User: I want to learn what makes a small binder sit well on an integrase core domain protein from Eubacteriales. What are we starting from?

Target sequence: MSQRKKNILRQQFQADRPNQIWVSDVTCFKLGNHYLYTCMILDLFSCKVIAYKISKKNSTQLITSTFKIAWEQRTPEAKLIFHSDRGSQYASRRFRQLLHERFIVQSFSNSGKPHDNAVAESFFATFKKEEAYRKNYTSEADFKWRVDSYIEFYNTQRPHHTLKNLTPCQVEDVFMKGNA
Starting binder sequence: MKKYTEGEKKYLREMLSLLIRFEKINLADVQEEFREYLASDNPNPEKIADYRDRIADYRETLEDSIRKYRELQ

Backbone model:
Amino acid sequence: MSQRKKNILRQQFQADRPNQIWVSDVTCFKLGNHYLYTCMILDLFSCKVIAYKISKKNSTQLITSTFKIAWEQRTPEAKLIFHSDRGSQYASRRFRQLLHERFIVQSFSNSGKPHDNAVAESFFATFKKEEAYRKNYTSEADFKWRVDSYIEFYNTQRPHHTLKNLTPCQVEDVFMKGNA
Amino acid sequence: MKKYTEGEKKYLREMLSLLIRFEKINLADVQEEFREYLASDNPNPEKIADYRDRIADYRETLEDSIRKYRELQ
């Protein structure tokens, strides 16, 4: 079962245009005596972070609001696969209905292997390293500002091997110009 | 009631076919998760009810997609 599911997911995870496959995860960061949760959605074609939100609660509301930001911004026209782990928020009836209403194919990683895609795995690992590096955040607002700054840097300035050292924004710009 | 062009029908068939394939996988996965839970020590009745509700939701979702696919014939 799991090997056959991975083969199907690998076939479906070959994105050749924006808005074919979105990958999402939630990271946890300790700030003093409480936690902040960041939900992020990546477009697998460009590796671009297309939406994110930060919350004190690791809730279904965090997931749904982050998705709605991506949906409103991107207006996908073709088949879309949304991939995540099997966390209770992503598997919730509320979120499943939100995706089903939009004909979005929901895909889940296997337990114990949270990321089936090397690009997504690399991004989340790098983000966690930058998050751990900032152990001395002074407030929730400071954390949010630094996440905003990191994601801007990642999208617009950080090159990726997927398109020969282009940034995520450059990958999408090249695609849009070639299809304009 | 709703009329689709031939191009729209082709798109919807492809989209619904992919959706149905993954919904079958997702239903099978939650059913397997439930079977594993039932085989554990002292399954909690509240969690059993939760699994049954989740499986019913997944099944309803799959049935809806199949119905929509058949309506395009």
């Amino acid at each position: 079962m799991s090997q056959r599911k991975k083969n199907i997911l690998r076939q479906q995870f070959q994105a050749d245009r924006p808005n074919q496959i979105w990958v999402s995860d939630v990271t946890c960061f300790k700030l003093g005596n409480h936690y902040l949760y960041t939900c992020m959605i990546l477009d697998l074609f460009s590796c671009k972070v297309i939406a994110y939100k930060i919350s004190k609660k690791n809730s279904t509301q965090l997931i749904t609001s982050t998705f709605k930001i991506a949906w409103e911004q991107r207006t996908p026209e073709a088949k879309l696969i949304f991939h995540s782990d099997r966390g209770s928020q992503y598997a919730s009836r509320r979120f499943r209905q939100l995706l089903h209403e939009r004909f979005i194919v929901q895909s889940f990683s296997n337990s114990g292997k949270p990321h089936d895609n090397a690009v997504a795995e690399s991004f989340f690992a790098t983000f966690k390293k930058e998050e751990a590096y900032r152990k001395n955040y002074t407030s929730e607002a400071d954390f949010k500002w630094r996440v905003d700054s990191y994601i801007e840097f990642y999208n617009t300035q950080r090159p990726h091997h997927t398109l020969k050292n282009l940034t995520p924004c450059q990958v999408e710009d090249v695609f849009m110009k070639g299809n304009a | 009631m709703k009329k689709y062009t031939e191009g729209e029908k082709k798109y919807l068939r492809e989209m619904l076919s992919l959706l149905i394939r993954f919904e079958k996988i997702n239903l099978a996965d939650v059913q397997e998760e439930f079977r594993e839970y039932l085989a554990s020590d002292n399954p909690n009745p509240e969690k059993i009810a939760d699994y049954r509700d989740r499986i019913a939701d997944y099944r309803e979702t799959l049935e809806d997609s199949i119905r929509k696919y058949r309506e395009l014939q």

How does the starting design sit?

Advisor: It is a 73-residue minibinder that lays two helices on the target. Every structure and every binding effect we discuss is calculated by computer, and none has been measured in a laboratory.

Helix 1 carries the greasy part. The binder's Met15, Leu16, Leu18, Leu19 and Phe22 rest against the target's Phe103, Val105 and Ser107, with Lys79 at the edge. Its Asn26 hydrogen-bonds to the backbone of the target's Gln106, and its Asp29 forms salt bridges with the target's Lys5 and Arg86. Helix 2 faces a more polar helix of the target: the binder's Asp57 pairs with Arg93, Tyr58 lies on Arg96, and Thr61 and Asp64 reach Arg96 and His100.

User: Round one is Val30Leu, on helix 1 next to Asp29. What does the larger side chain do?

Advisor: Predicted affinity is higher, so Leu30 joins the working design. The contacts don't explain why. Neither Val30 nor Leu30 keeps a steady contact with the target, and the one change nearby is a loss: the binder's Asp29 no longer lies against the target's Arg86.

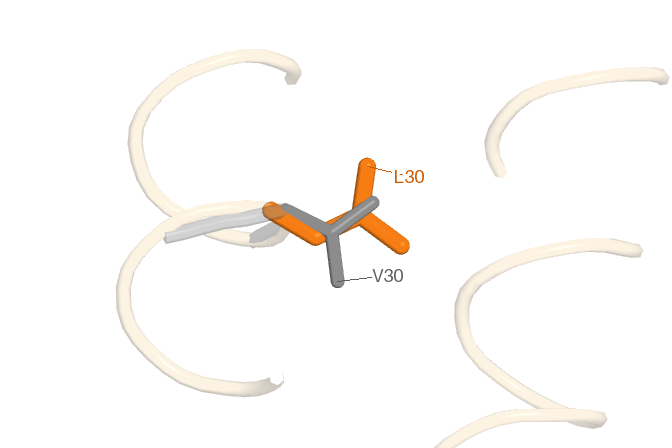
Val30Leu on the binder, with the old side chain in gray and the new one in orange; target residues would be blue, but none is close enough to be drawn. Dashes in these pictures mark polar contacts in a single prediction; the description keeps to bonds found in a majority of the models.

User: Next come two swaps together on helix 1, Leu18Pro and Ile25Val. Leu18 rests on the target's Val105, while Ile25 has no steady partner. What happens?

Advisor: The pair is predicted to destabilize the complex severely, and the working design stays as it is. The model can no longer place the binder with confidence, so there are no new contacts to read. Proline fits poorly inside a helix, which probably makes Leu18Pro the larger problem, but the two swaps are never separated.

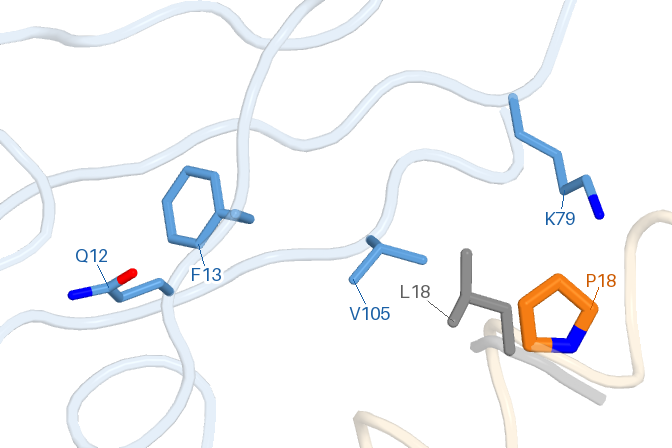
Leu18Pro on the binder, near the target's Gln12, Phe13, Lys79 and Val105.

User: Now helix 2, with Tyr58Phe. Tyr58 lies on the target's Arg96, and this swap removes only its hydroxyl group. Does that matter?

Advisor: It is predicted to boost binding, and Phe58 is carried forward. The new ring touches Arg86, Ala91 and Phe108 of the target as well as Arg96. A less polar ring probably suits the greasy neighbors, while its flat face can still rest on the arginines. The gain comes despite two losses elsewhere: the binder's Tyr11 gives up its hydrogen bond to the backbone of Glu77, and Asp57 no longer packs on Arg93.

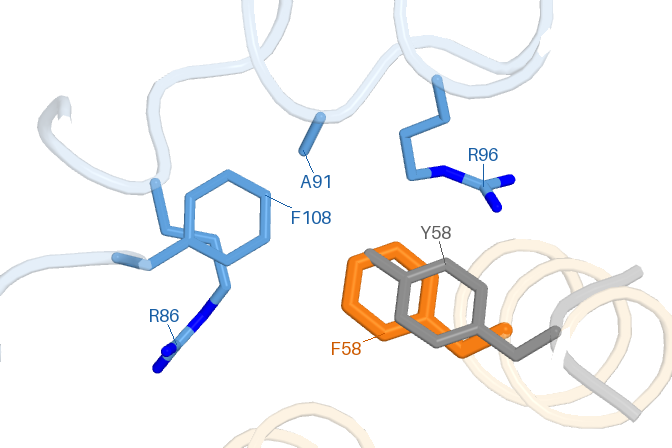
Tyr58Phe on the binder, with the target's Arg86, Ala91, Arg96 and Phe108.

User: Round four is Glu23Gln on helix 1. Glu23 hydrogen-bonds to the target's His100, and glutamine is almost the same size but carries no charge. How does it fare?

Advisor: It is expected to hurt binding badly, so Glu23 stays. No reliable placement survives for the glutamine version. Since size and shape barely change, the lost negative charge is the likeliest reason, given how much positive charge this face of the target carries.

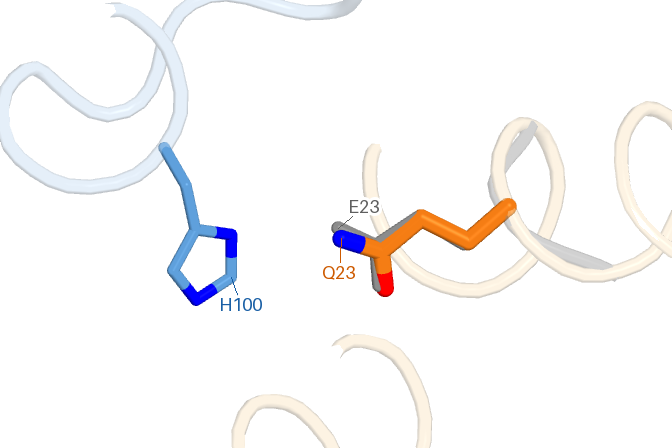
Glu23Gln, with the variant laid onto the earlier design's pose, beside the target's His100.

User: Then two swaps on helix 1: Glu14Leu, where the glutamate just grazes the target's Lys79, and Leu30Val, which restores the original residue at 30. What is the effect?

Advisor: Predicted affinity is far lower, and neither swap is kept. Again the model finds no placement it trusts. Leu30Val undoes a change that helped on its own, so some loss is no surprise. Glu14Leu also removes a negative charge near a lysine, but nothing here shows how much each swap contributes.

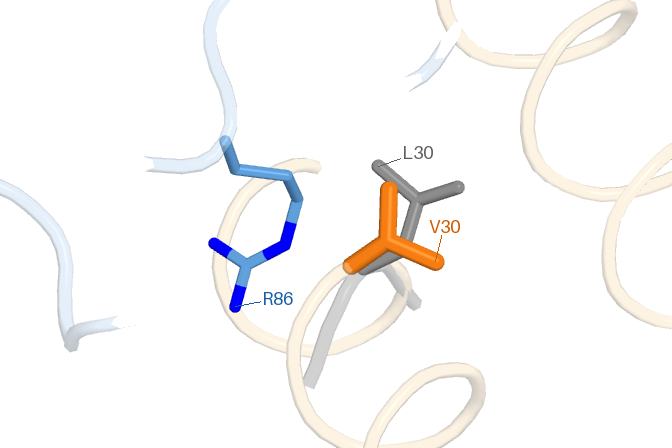
Leu30Val on the binder, near the target's Arg86.

User: Asp29Phe is next. By now Asp29 only lightly meets the target's Arg86 and Asn110. Could a big aromatic ring do more there?

Advisor: It does touch more, yet it is predicted to diminish binding, and Asp29 remains. Phe29 lies against Lys5 and Arg86 of the target. Meanwhile the binder's Glu33 loses its salt bridge with Arg86, and Phe58 loses its contact with that same arginine. A plausible reading is that this positively charged corner favors acidic partners over a neutral ring that disturbs them.

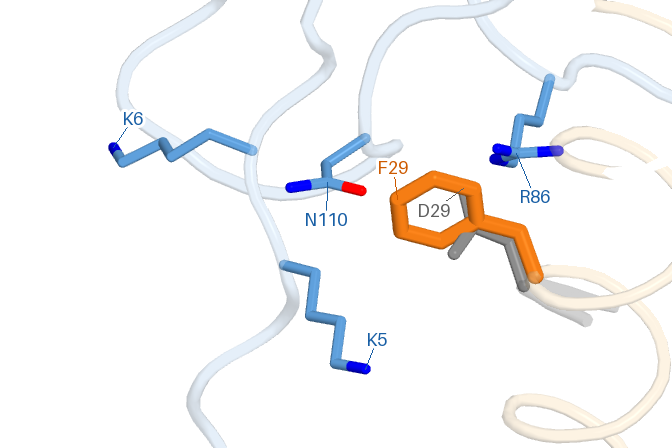
Asp29Phe on the binder, with the target's Lys5, Lys6, Arg86 and Asn110.

User: Round seven is Leu19Ile, in the middle of the greasy face of helix 1, against the target's Phe103 and Val105. The two side chains have the same atoms in a different arrangement. Is there any difference?

Advisor: Yes, the swap is predicted to be helpful, and Ile19 enters the working design. It keeps both contacts, so the gain probably reflects a better fit of shape, though the contacts alone can't prove that. The partners of the target's His100 also change: the binder's Glu23 and Asp64 let go of it, while Ser65 hydrogen-bonds to it and Lys68 packs against it.

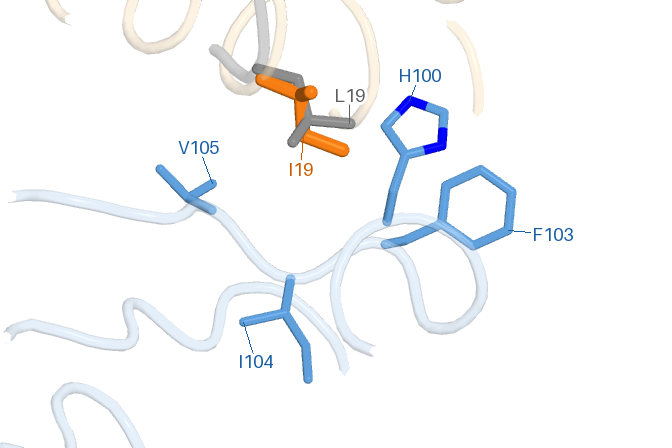
Leu19Ile on the binder, with the target's His100, Phe103, Ile104 and Val105.

User: Next is Glu33Ser, further along helix 1. Glu33 holds a salt bridge with the target's Arg86. Can a small polar residue stand in?

Advisor: Only partly. Predicted affinity is lower, and Glu33 is retained. Ser33 still hydrogen-bonds to Arg86, but it has no negative charge to offer an arginine, which likely accounts for the loss.

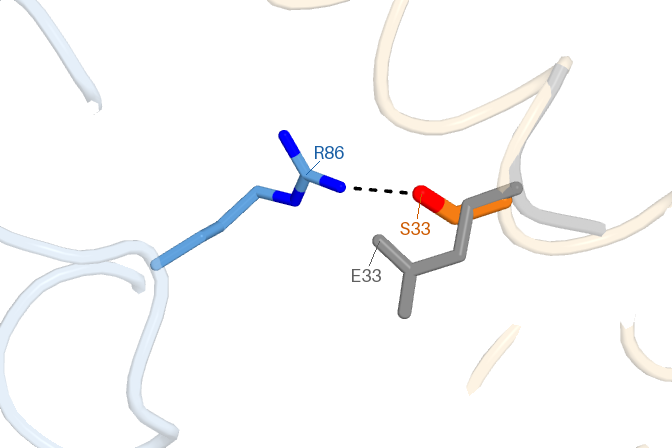
Glu33Ser on the binder, beside the target's Arg86.

User: Now two swaps on helix 2, Glu60Pro and Lys68Pro. Glu60 has a salt bridge with the target's Arg93, and Lys68 packs on His100. What do the prolines do?

Advisor: Together they are predicted to be very harmful, and the working design does not change. The binder moves to a different pose, where Pro60 meets the target's His161 and Pro68 meets Phe153. Two prolines probably disrupt helix 2, and the link to Arg93 is gone too. Which proline does more damage is unknown.

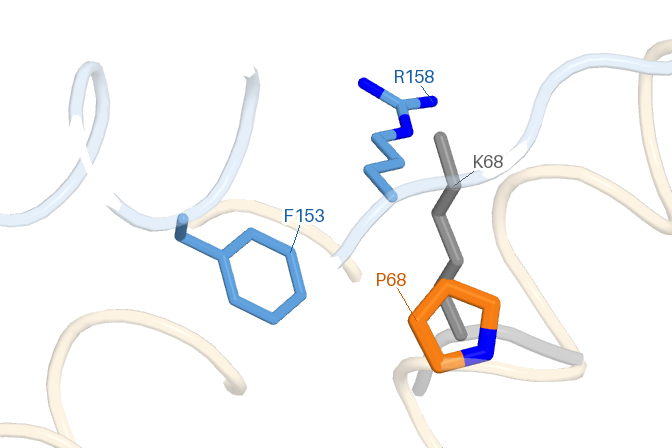
Lys68Pro, with the old binder laid onto the new pose, near the target's Phe153 and Arg158.

User: Round ten is Asp57Ile on helix 2. Asp57 now forms salt bridges with both Arg93 and Arg96 of the target. What if it becomes greasy?

Advisor: The swap is predicted to destabilize the complex strongly, so Asp57 is kept. No dependable pose remains. Giving up an acid that pairs with two arginines is a reasonable explanation, at least in this version of the binder.

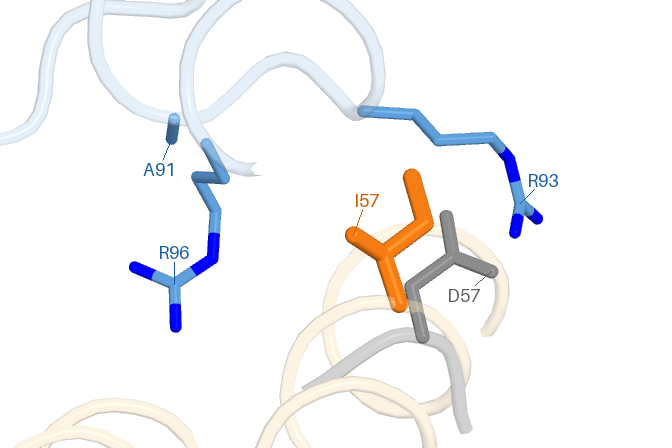
Asp57Ile on the binder, with the target's Ala91, Arg93 and Arg96.

User: Then Phe22Val on helix 1. Phe22 touches the target's Phe13, Val105 and Ser107. Is a smaller greasy residue enough?

Advisor: Not here: it is expected to hurt, and Phe22 stays. Val22 holds on to Val105 but loses Phe13 and Ser107, and the binder's Met15 also comes away from Phe103. The smaller side chain probably covers too little of the surface.

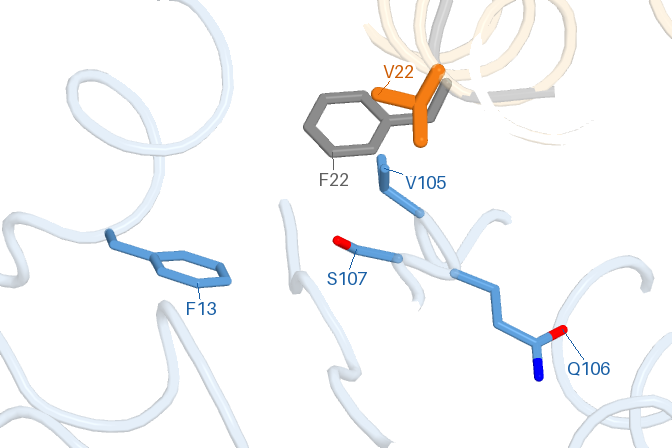
Phe22Val on the binder, with the target's Phe13, Val105, Gln106 and Ser107.

User: Two swaps on helix 2 follow, Thr61Ile and Ser65Ala. Thr61 hydrogen-bonds to the target's Arg96, and Ser65 to His100. Both become nonpolar. What is the result?

Advisor: The pair is predicted to stabilize the complex, and both Ile61 and Ala65 are carried forward. Ile61 packs on His100, while Ala65 only skims it. Two direct hydrogen bonds disappear, but others take over: the binder's Glu23 forms a salt bridge with Arg96, Asp64 hydrogen-bonds to His100, and Arg54 rests on Ala91 and moves away from the like charge of Arg86. That rearrangement may explain the gain, but the credit can't be divided between the two swaps.

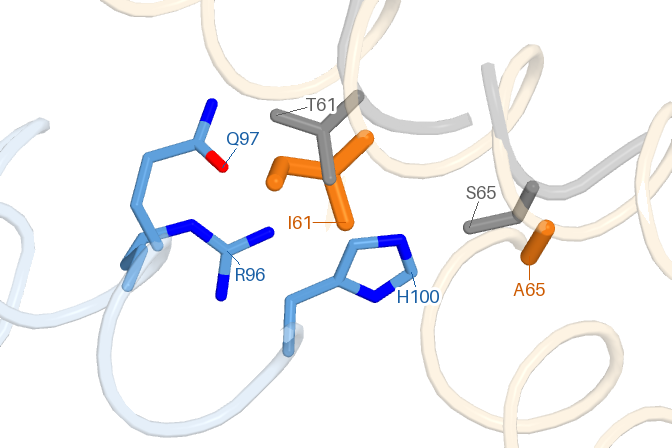
Thr61Ile and Ser65Ala on the binder, with the target's Arg96, Gln97 and His100.

User: Phe22Val comes up again, now on the updated working design, where Phe22 touches the target's Val105 and Ser107. Does the answer hold?

Advisor: This time the swap is predicted to be harmless, making almost no difference, and Phe22 remains. Val22 keeps Val105 and loses Ser107. The direct loss is smaller than before, and Met15 is not disturbed, which may be why the cost fades.

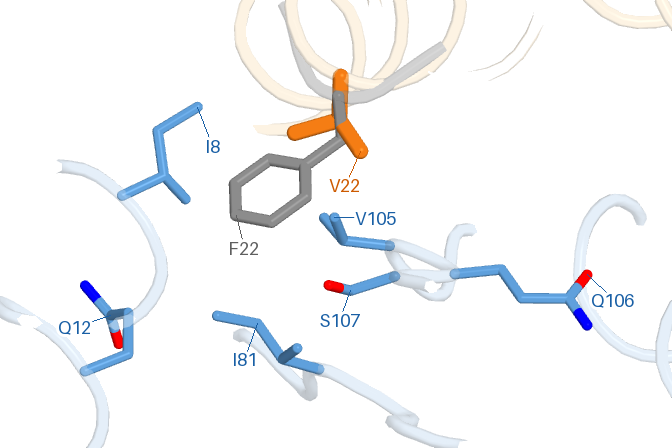
Phe22Val on the updated binder, with the target's Ile8, Gln12, Ile81, Val105, Gln106 and Ser107.

User: Next are Asn44Thr, in the loop between the helices, and Glu63Ala on helix 2. Neither original residue has a steady contact with the target. Does anything shift?

Advisor: Predicted affinity is essentially unchanged, and the working design keeps Asn44 and Glu63. The new residues don't touch the target steadily either. Small contacts appear elsewhere, from the binder's Leu18 to Gln12 and from Ile61 to Gln97, but they bring no clear benefit.

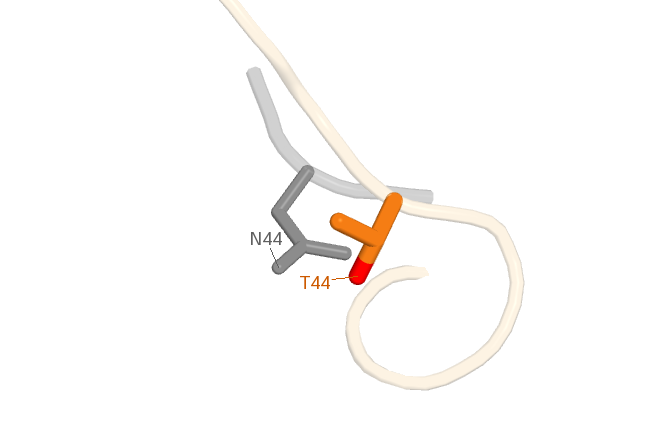
Asn44Thr in the binder's loop, with no target residue close enough to be drawn.

User: And Asp57Ile once more, on the current working design, where Asp57 pairs with and packs on the target's Arg93?

Advisor: It is predicted to be neutral here, a sharp contrast with round ten, and Asp57 stays. Ile57 gives up the salt bridge but packs on both Arg93 and Arg96. The background has changed since the earlier attempt, with Ile61 and Ala65 now present, so the rest of the interface may be better able to absorb the loss. The contacts don't settle the question.

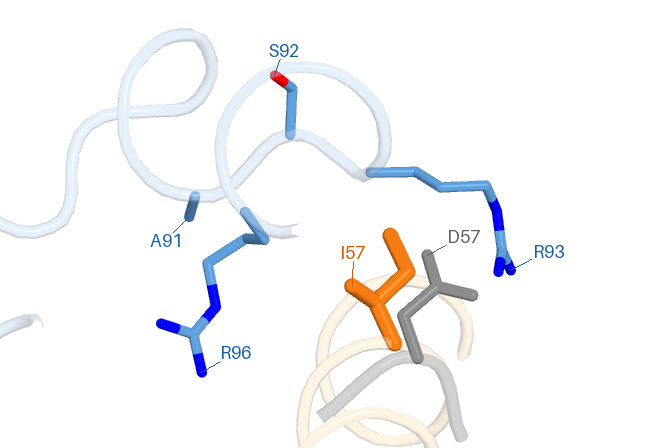
Asp57Ile on the updated binder, with the target's Ala91, Ser92, Arg93 and Arg96.

User: So which design comes out best, and what should I take from it?

Advisor: The best is the working design from the Thr61Ile and Ser65Ala round. It differs from the start by Val30Leu, Tyr58Phe, Leu19Ile, Thr61Ile and Ser65Ala, and its predicted affinity is far higher than the starting design's.

Final binder sequence: MKKYTEGEKKYLREMLSLIIRFEKINLADLQEEFREYLASDNPNPEKIADYRDRIADFREILEDAIRKYRELQ

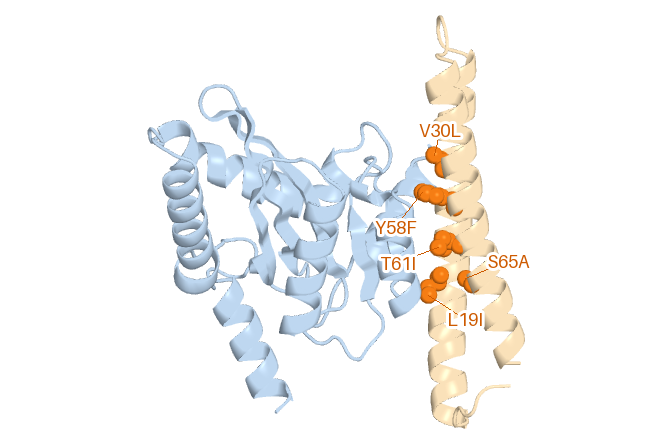
The whole final complex, with the target in pale blue, the binder in pale orange, and the side chains that differ from the start as orange spheres.

The predictions favor a binder with two kinds of surface. On helix 1, positions 12, 15, 16, 18, 19 and 22 need greasy side chains against the target's Phe103 and Val105. Isoleucine is preferred to leucine at 19. Phenylalanine at 22 is a sound choice, though valine costs little in the later background. Asn26 holds the backbone of Gln106 and was never varied.

Around that patch, the target's arginines and His100 call for acids. Glu23 and Glu33 look important, and Asp29 is preferred to phenylalanine. Asp57 matters greatly in one background and little in another. On helix 2, phenylalanine suits position 58, and isoleucine at 61 with alanine at 65 works as a pair. Leucine is favored at 30, for reasons the contacts don't show.

What the predictions advise against is neutralizing the acids at 23 and 33, and putting prolines within the helices, though the prolines were only tried alongside other swaps. More contact is not always better either: Phe29 touches more of the target than Asp29 does, and still scores as the weaker choice.